Researcher: The target is FanG, a protein from Enterobacterales. What is its site like?

Modeller: It is a largely hydrophobic groove between beta strands. The third strand of a 77-residue minibinder lies along it, pairing backbone to backbone with the target.

Researcher: The target sequence is: MKKLYKAITVICILMSNLQSAQGATKSVQVPIRTEVKIPTCQLEIDSSIDFSFVKIEDIISSRATSKEANLNFRCDAHVDNVRIMFVPGSNRTSSDKRVMHSGTTGLGYSLQWSRASSGYSDIGFNTQYQWSDSDAYQNLLSGKLRLKPVSFPGESLSKEGKVSSTINIEVTYD

The starting binder is: EEEIEEVRLPEDDDGIVVFVEFEEEDDNGGRVRVLRILFFAYPFSDDEEISEEEREEIREEFRERAEEFVEEVREEQ

Predicted structure:
Amino acid sequence: MKKLYKAITVICILMSNLQSAQGATKSVQVPIRTEVKIPTCQLEIDSSIDFSFVKIEDIISSRATSKEANLNFRCDAHVDNVRIMFVPGSNRTSSDKRVMHSGTTGLGYSLQWSRASSGYSDIGFNTQYQWSDSDAYQNLLSGKLRLKPVSFPGESLSKEGKVSSTINIEVTYD
Amino acid sequence: EEEIEEVRLPEDDDGIVVFVEFEEEDDNGGRVRVLRILFFAYPFSDDEEISEEEREEIREEFRERAEEFVEEVREEQ
């Protein structure tokens, strides 16, 4: 493959030589201070997705209390094509991707997400969703999360005790 | 290179949520912003009572786990 790109190599060498030549021939290229405006973005969440003590009966009967958080994406300049994905730390989900595994047999979590002021939708873990809409000139995207302890499909929840779990919220933009 | 921008140990009575936020840049011009959340639960049987003393012990154990998580994340740097 290297010998198939002689023309590309020559072009690159010529461009490099032109760039280098200004420093060697007659002038010192003094770096000017330039700042390229690169958007700085933050993914913001208010606190308070904490479940603490929850009855196994409430989990199994789907009556466990959901916990909500505001989730915002804020940038100092316009960004395009903003997408979001919810990735379980366990990397385990139900077959329909609707329930993440907690790390403890029988316990899972379901997630709902609401864009702006619209109603909540069930989401699939490890599935990418569009966050920006047709008016994506905005530098603030708003949303809400609702997380709920549930039974993990195909497993029985009988073990009491401490459970810790993680979610990565991944936002990709252009 | 990723940077940890915020690690927060909330002081809520009922649980501990730890936020770790970082951003990656790739050569293709795309950017990924990641927020990692650690959260806790204690499932228990309907026929059990968990005393206030036990609840406080469990909350302390969650706090210790959260501190370990922060150290684990920092070691990934």

Modeller: All structures and binding effects here come from computation, not measurement. Each mutant carries swaps in the binder and is compared with the reference, the best design so far.

Researcher: What do V17Y and F44L do?

Modeller: The mutant scores level with the reference. In the binder's second strand, Tyr17 loses valine's contacts with target Ile49 and Asp50. At the end of the third, Leu44 keeps the backbone pairing and packs against target Phe53, but no longer against Val54 and Lys55.

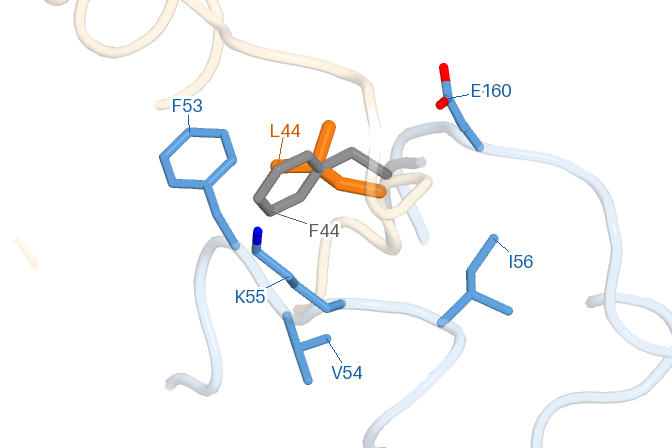
F44L near target Phe53, Val54 and Lys55, with the old side chain gray, the new one orange and target residues blue. Throughout, dashed lines are the polar contacts of just the one model drawn; the text follows the consensus of the predictions, so the two can differ.

Researcher: And F44Y with E61S?

Modeller: That pair is computed to be neutral. Binder Tyr44 makes the same contacts as phenylalanine. On the binder's helix, Ser61 replaces a salt bridge to target Lys162 with a hydrogen bond, so the charge seems dispensable.

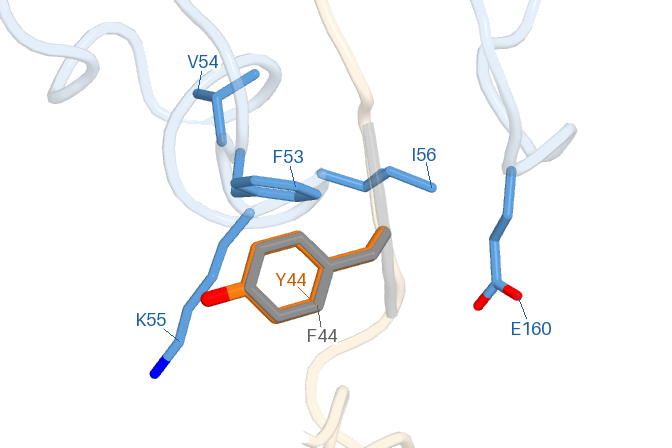
F44Y beside target Phe53, Val54 and Lys55.

Researcher: What if F44Y comes with A41M?

Modeller: No real change is expected. Binder Ala41 offers only a backbone bond to target Val163; methionine also reaches target Phe51, Val54, Ile59, Leu107, Tyr109 and Pro149. Binder Tyr44 keeps the old contacts, but Phe40 loses its backbone bond to target Phe51, perhaps offsetting the added packing.

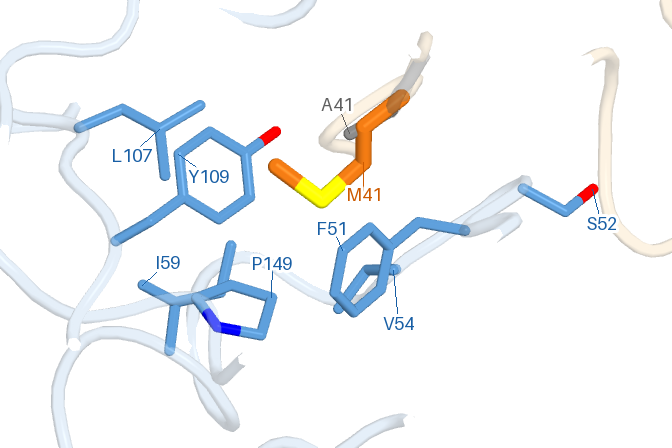
A41M among target Phe51, Val54, Ile59, Leu107 and Tyr109.

Researcher: How about D12E and F19Y?

Modeller: They score about the same as the reference. Binder position 12 has no lasting target contact either way. Tyr19, in the second strand, still rests on target Ile45 and adds a hydrogen bond to the backbone of target Ser47, without evident benefit.

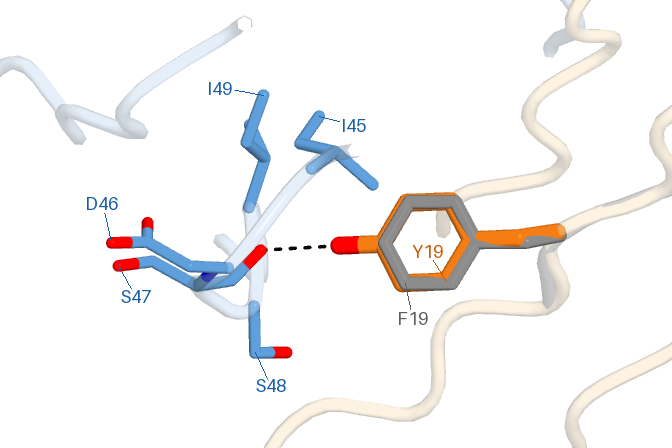
F19Y near target Ile45 and Ser47.

Researcher: What happens with I16V and L38G?

Modeller: These swaps are expected to hurt. Binder position 16 only grazes the target either way, while Gly38 gives up leucine's packing on target Thr166. Hydrogen bonds to target Phe51 and Tyr173 also disappear. Glycine may loosen the third strand, though its effect is not isolated.

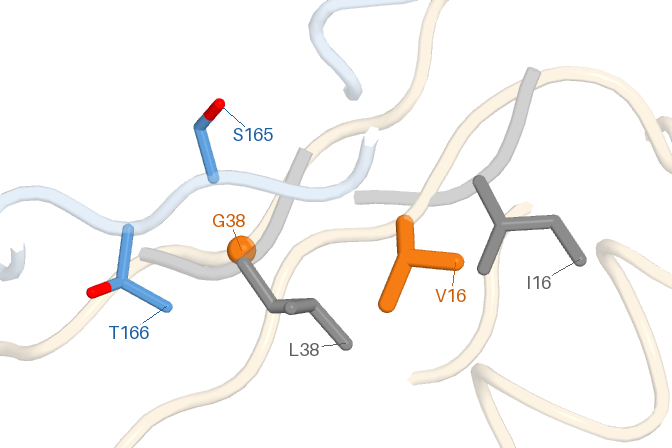
L38G and I16V, with target Ser165 and Thr166 and the old binder laid onto the new pose.

Researcher: And R31L with F44L?

Modeller: The computed effect is neutral. At the start of the third strand, Leu31 loses arginine's packing and backbone bond with target Tyr173, and binder Leu44 again packs less widely. New backbone hydrogen bonds from the following binder loop to target Lys55 may compensate.

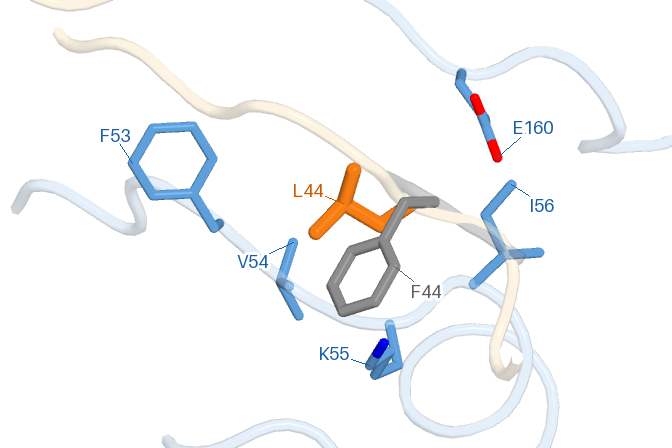
F44L beside target Phe53, Val54 and Lys55.

Researcher: What about V17F and V34E?

Modeller: This mutant scores on a par with the reference. Binder position 17 moves its packing from target Ile49 and Asp50 to Ile45, Ser47 and Ser48. Binder Glu34 gains a hydrogen bond to target Asn168 as binder Arg36 loses one, and sits near the like charge of target Glu170.

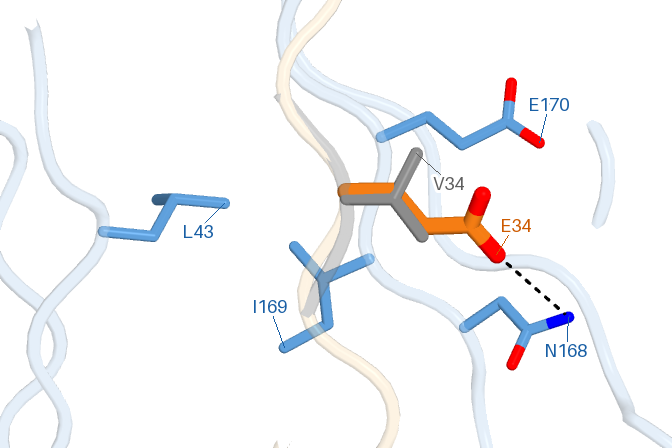
V34E beside target Asn168 and Glu170.

Researcher: And V34M with R65L?

Modeller: Together they are expected neither to help nor to hurt. Binder Met34 lies against target Asn168 and Glu170 as valine does, and helix position 65 loses only a glancing contact with target Ser164. Hydrogen bonds to target Leu43 and Tyr173 drop out at no apparent net cost.

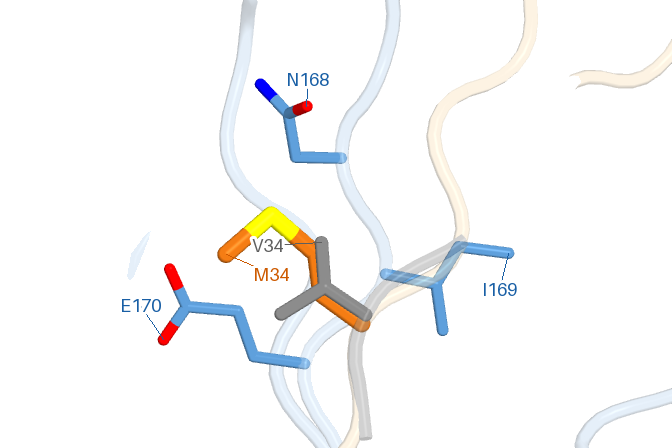
V34M near target Asn168, Ile169 and Glu170.

Researcher: How do R36P and I58L fare?

Modeller: They score far below the reference. Binder Pro36 loses arginine's hydrogen bond and packing with target Asn168, while Leu58 on the helix adds target Ser52 to its contacts. The pose shifts, with new backbone bonds to target Ser47 and Ile49. Proline lacks an amide hydrogen and restricts the backbone, so it plausibly distorts the pairing strand.

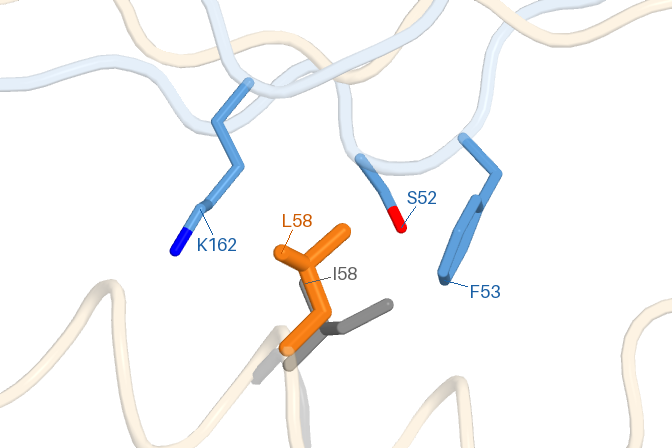
I58L near target Ser52, Phe53 and Lys162, with the old binder laid onto the new pose.

Researcher: What comes of R31Y and D46N?

Modeller: They are computed to make little difference. Binder Tyr31 preserves the contacts with target Tyr173 and adds Ile38. In the binder loop, Asn46 removes a like charge near target Glu57, but also most of the packing there.

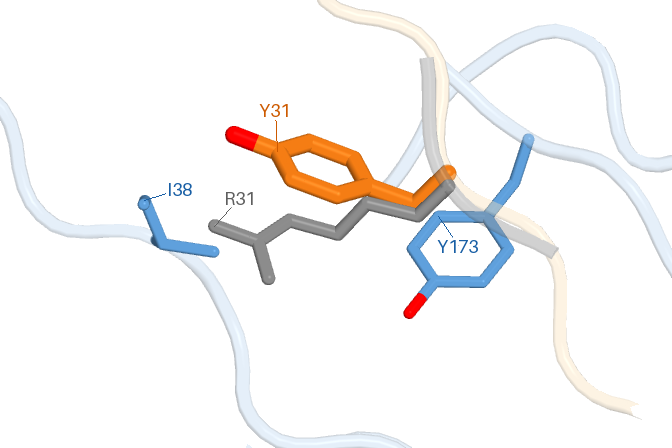
R31Y with target Ile38 and Tyr173.

Researcher: And G15S with F44Y?

Modeller: This mutant scores above the reference and replaces it, so both swaps carry forward. Binder Ser15 loses glycine's backbone bond to target Ser52. Tyr44 keeps its contacts and adds target Glu160, while binder Arg59 now meets target Phe53. F44Y is neutral in its other pairings, which suggests Ser15 or the combination matters, though the contacts do not clearly show why.

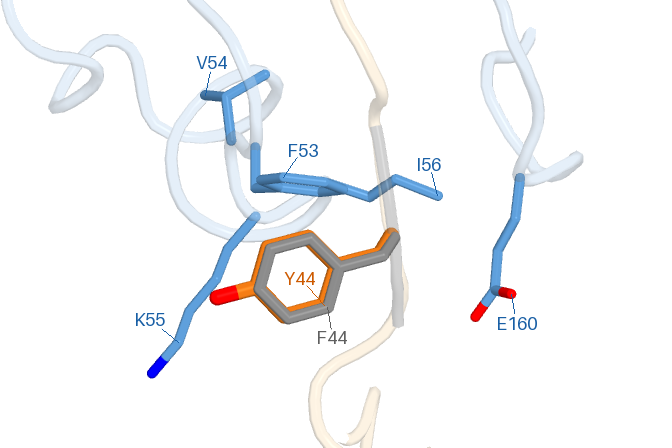
F44Y near target Phe53, Lys55 and Glu160.

Researcher: From there, what do E21D and L38F do?

Modeller: Their expected effect is neutral. The shorter binder Asp21 loses glutamate's packing and hydrogen bond with target Leu43. Binder Phe38 contacts target Ser164 instead of Thr166, which binder Arg36 now covers.

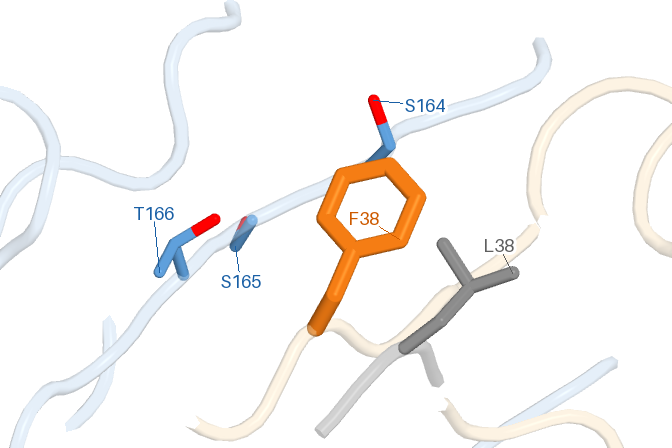
L38F beside target Ser164, Ser165 and Thr166.

Researcher: What about F40M and P43T?

Modeller: The pair is computed to be unfavorable. Binder Met40 stays against target Ser164 but loses the backbone bond to Phe51. Binder Thr43 gains hydrogen bonds to the target backbone at Lys159 and Gly161, yet gives up proline's packing on Val163. Either loss in the third strand could be responsible.

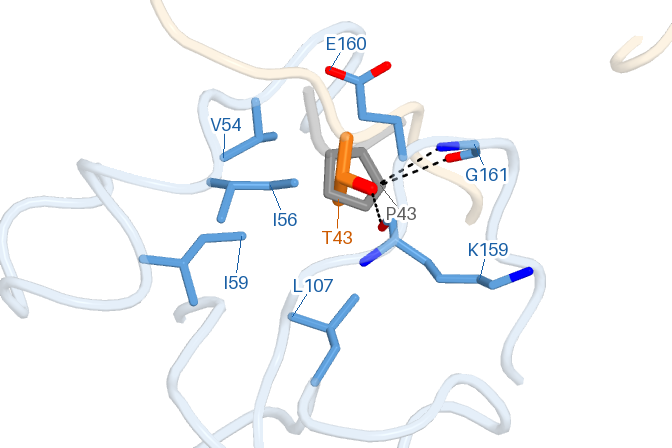
P43T near target Ile56, Lys159 and Gly161.

Researcher: And F22D with F39I?

Modeller: That mutant scores below the reference. Binder Ile39 still reaches the hydrophobic groove but loses phenylalanine's packing on target Ser165 and Thr166. The pose shifts, and hydrogen bonds to target Leu43 and Tyr173 go. Binder position 22 has no stable target contact, although aspartate there might unsettle the binder's own fold.

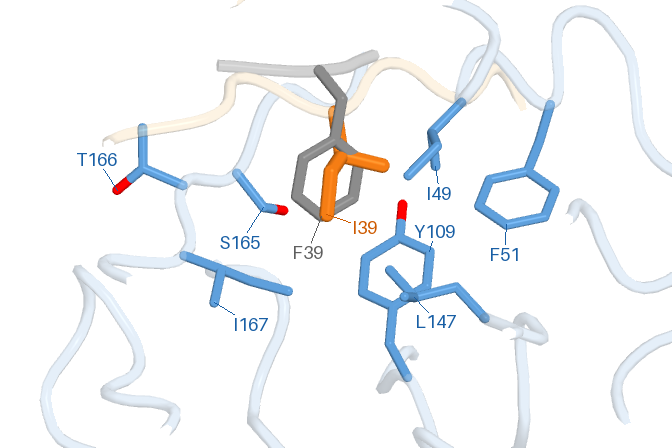
F39I among target Phe51, Tyr109, Leu147 and Ile167.

Researcher: How do E76D and Q77E compare?

Modeller: They score even with the reference. Both sit at the binder's C-terminus, previously clear of the target. Asp76 picks up a contact with target Lys2, outside the groove, and Glu77 stays free.

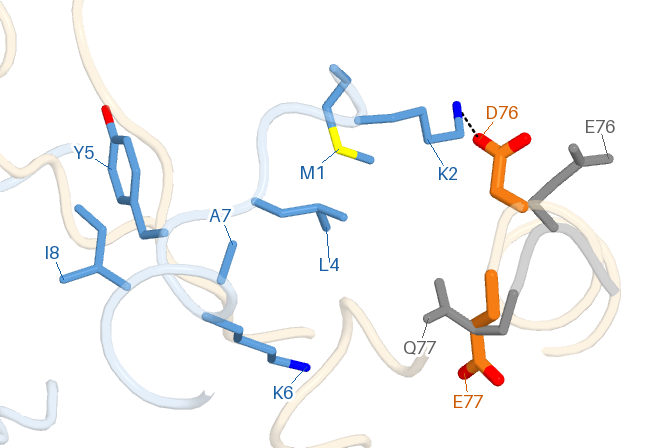
E76D and Q77E, with target Lys2 and its neighbors.

Researcher: What follows from I16F and P43D?

Modeller: The combination is expected to hurt. Binder position 16 remains at the fringe of the interface. Binder Asp43 adds a hydrogen bond to the backbone of target Gly161 but, like threonine, loses target Val163. A polar group may be a poor trade for proline's nonpolar ring here, though neither mutant isolates it.

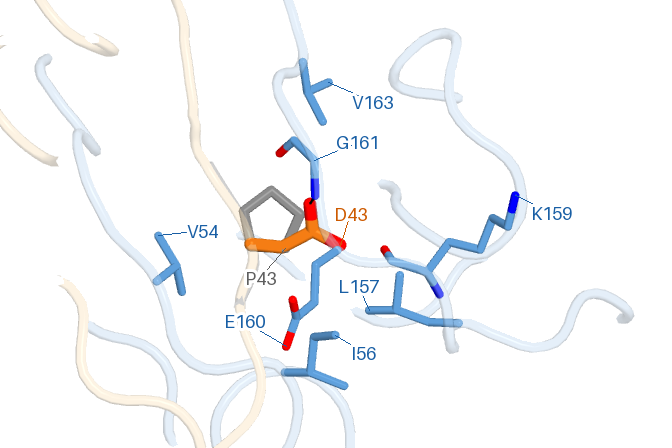
P43D near target Ile56, Gly161 and Val163.

Researcher: And F19W with L35I?

Modeller: These are computed to be unfavorable. Binder Trp19 keeps target Ile45 but loses Ser47. Binder Ile35 packs against target Leu43 and Glu44, whereas leucine reaches Leu43, Ile45 and Ile169. Nearby, binder Arg33 loses its packing on target Cys41, Leu43 and Phe73. Branching closer to the backbone may fit the groove poorly, or tryptophan's bulk may interfere.

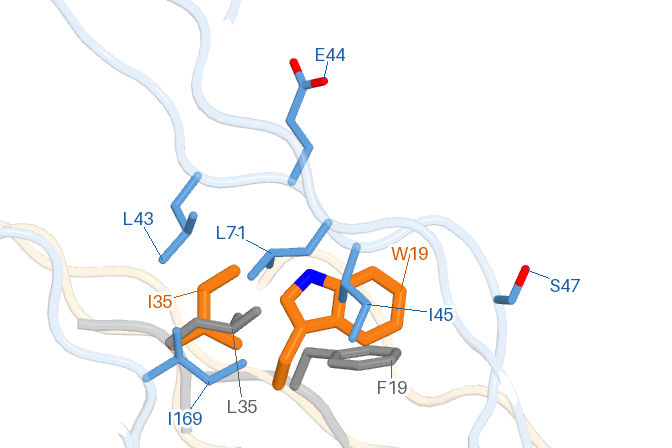
L35I and F19W near target Leu43, Ile45 and Ile169.

Researcher: What about E3D and P10V?

Modeller: The pair is computed to be favorable, and this mutant becomes the reference. Both positions lie in the binder's first strand, without steady target contact before or after. Elsewhere, binder Asp14 gains a backbone bond to target Ser52, and binder Ser15 and Ile37 settle against target Asp50 and Ile49, respectively. Removing proline might let the binder's sheet sit better, but the contacts give no direct explanation.

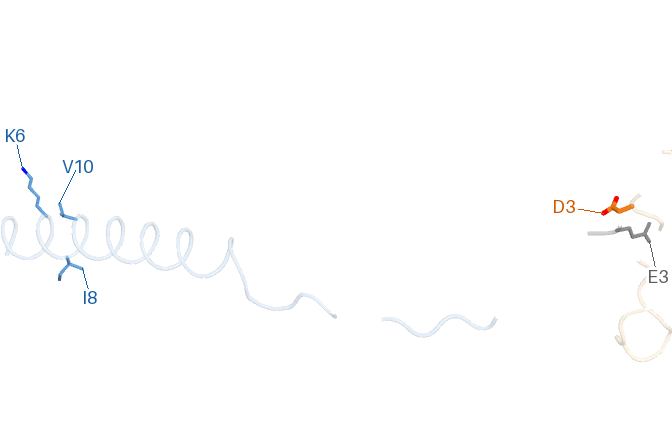
E3D, with target Lys6, Ile8 and Val10.

Researcher: Which design is best overall?

Modeller: The one carrying E3D, P10V, G15S and F44Y, which scores far above the start and has a confidently predicted interface. Its sequence is: EEDIEEVRLVEDDDSIVVFVEFEEEDDNGGRVRVLRILFFAYPYSDDEEISEEEREEIREEFRERAEEFVEEVREEQ

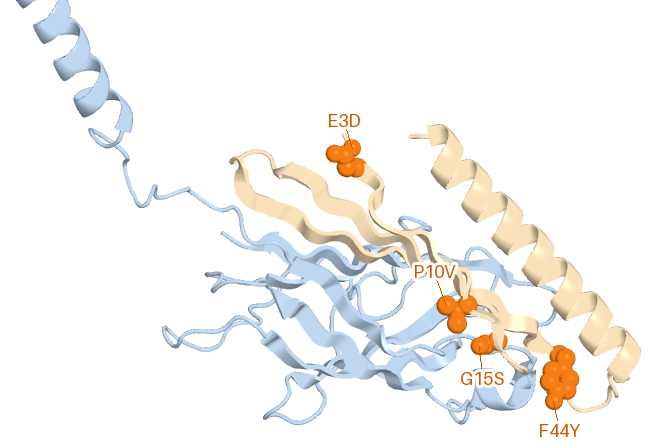
The whole final complex, with the target pale blue, the binder pale orange and side chains that differ from the start as orange spheres.

Researcher: So what does this target want from a binder?

Modeller: The predictions favor an unbroken strand from binder position 31 to 44, paired with the target from Tyr173 back to Gly161 and, on its other side, from Phe51 to Ile56. Along it they favor nonpolar side chains of particular shapes: Leu35 against target Leu43, Ile45 and Ile169; Ile37 against target Ile49 and Ile167; aromatic Phe39 against target Phe51, Tyr109 and Leu147; and Pro43 against target Ile56 and Val163. Binder Tyr42 and Tyr44 pack on target Phe53. Ser15 with Tyr44, and Asp3 with Val10, are favored as pairs.

Binder positions 17, 31, 34, 41 and 61 appear tolerant, and extra contacts alone do not ensure better predicted binding. The predictions argue against proline at 36, glycine at 38, isoleucine at 35 or 39, and polar residues at 43, with the caution that each comes alongside a second swap.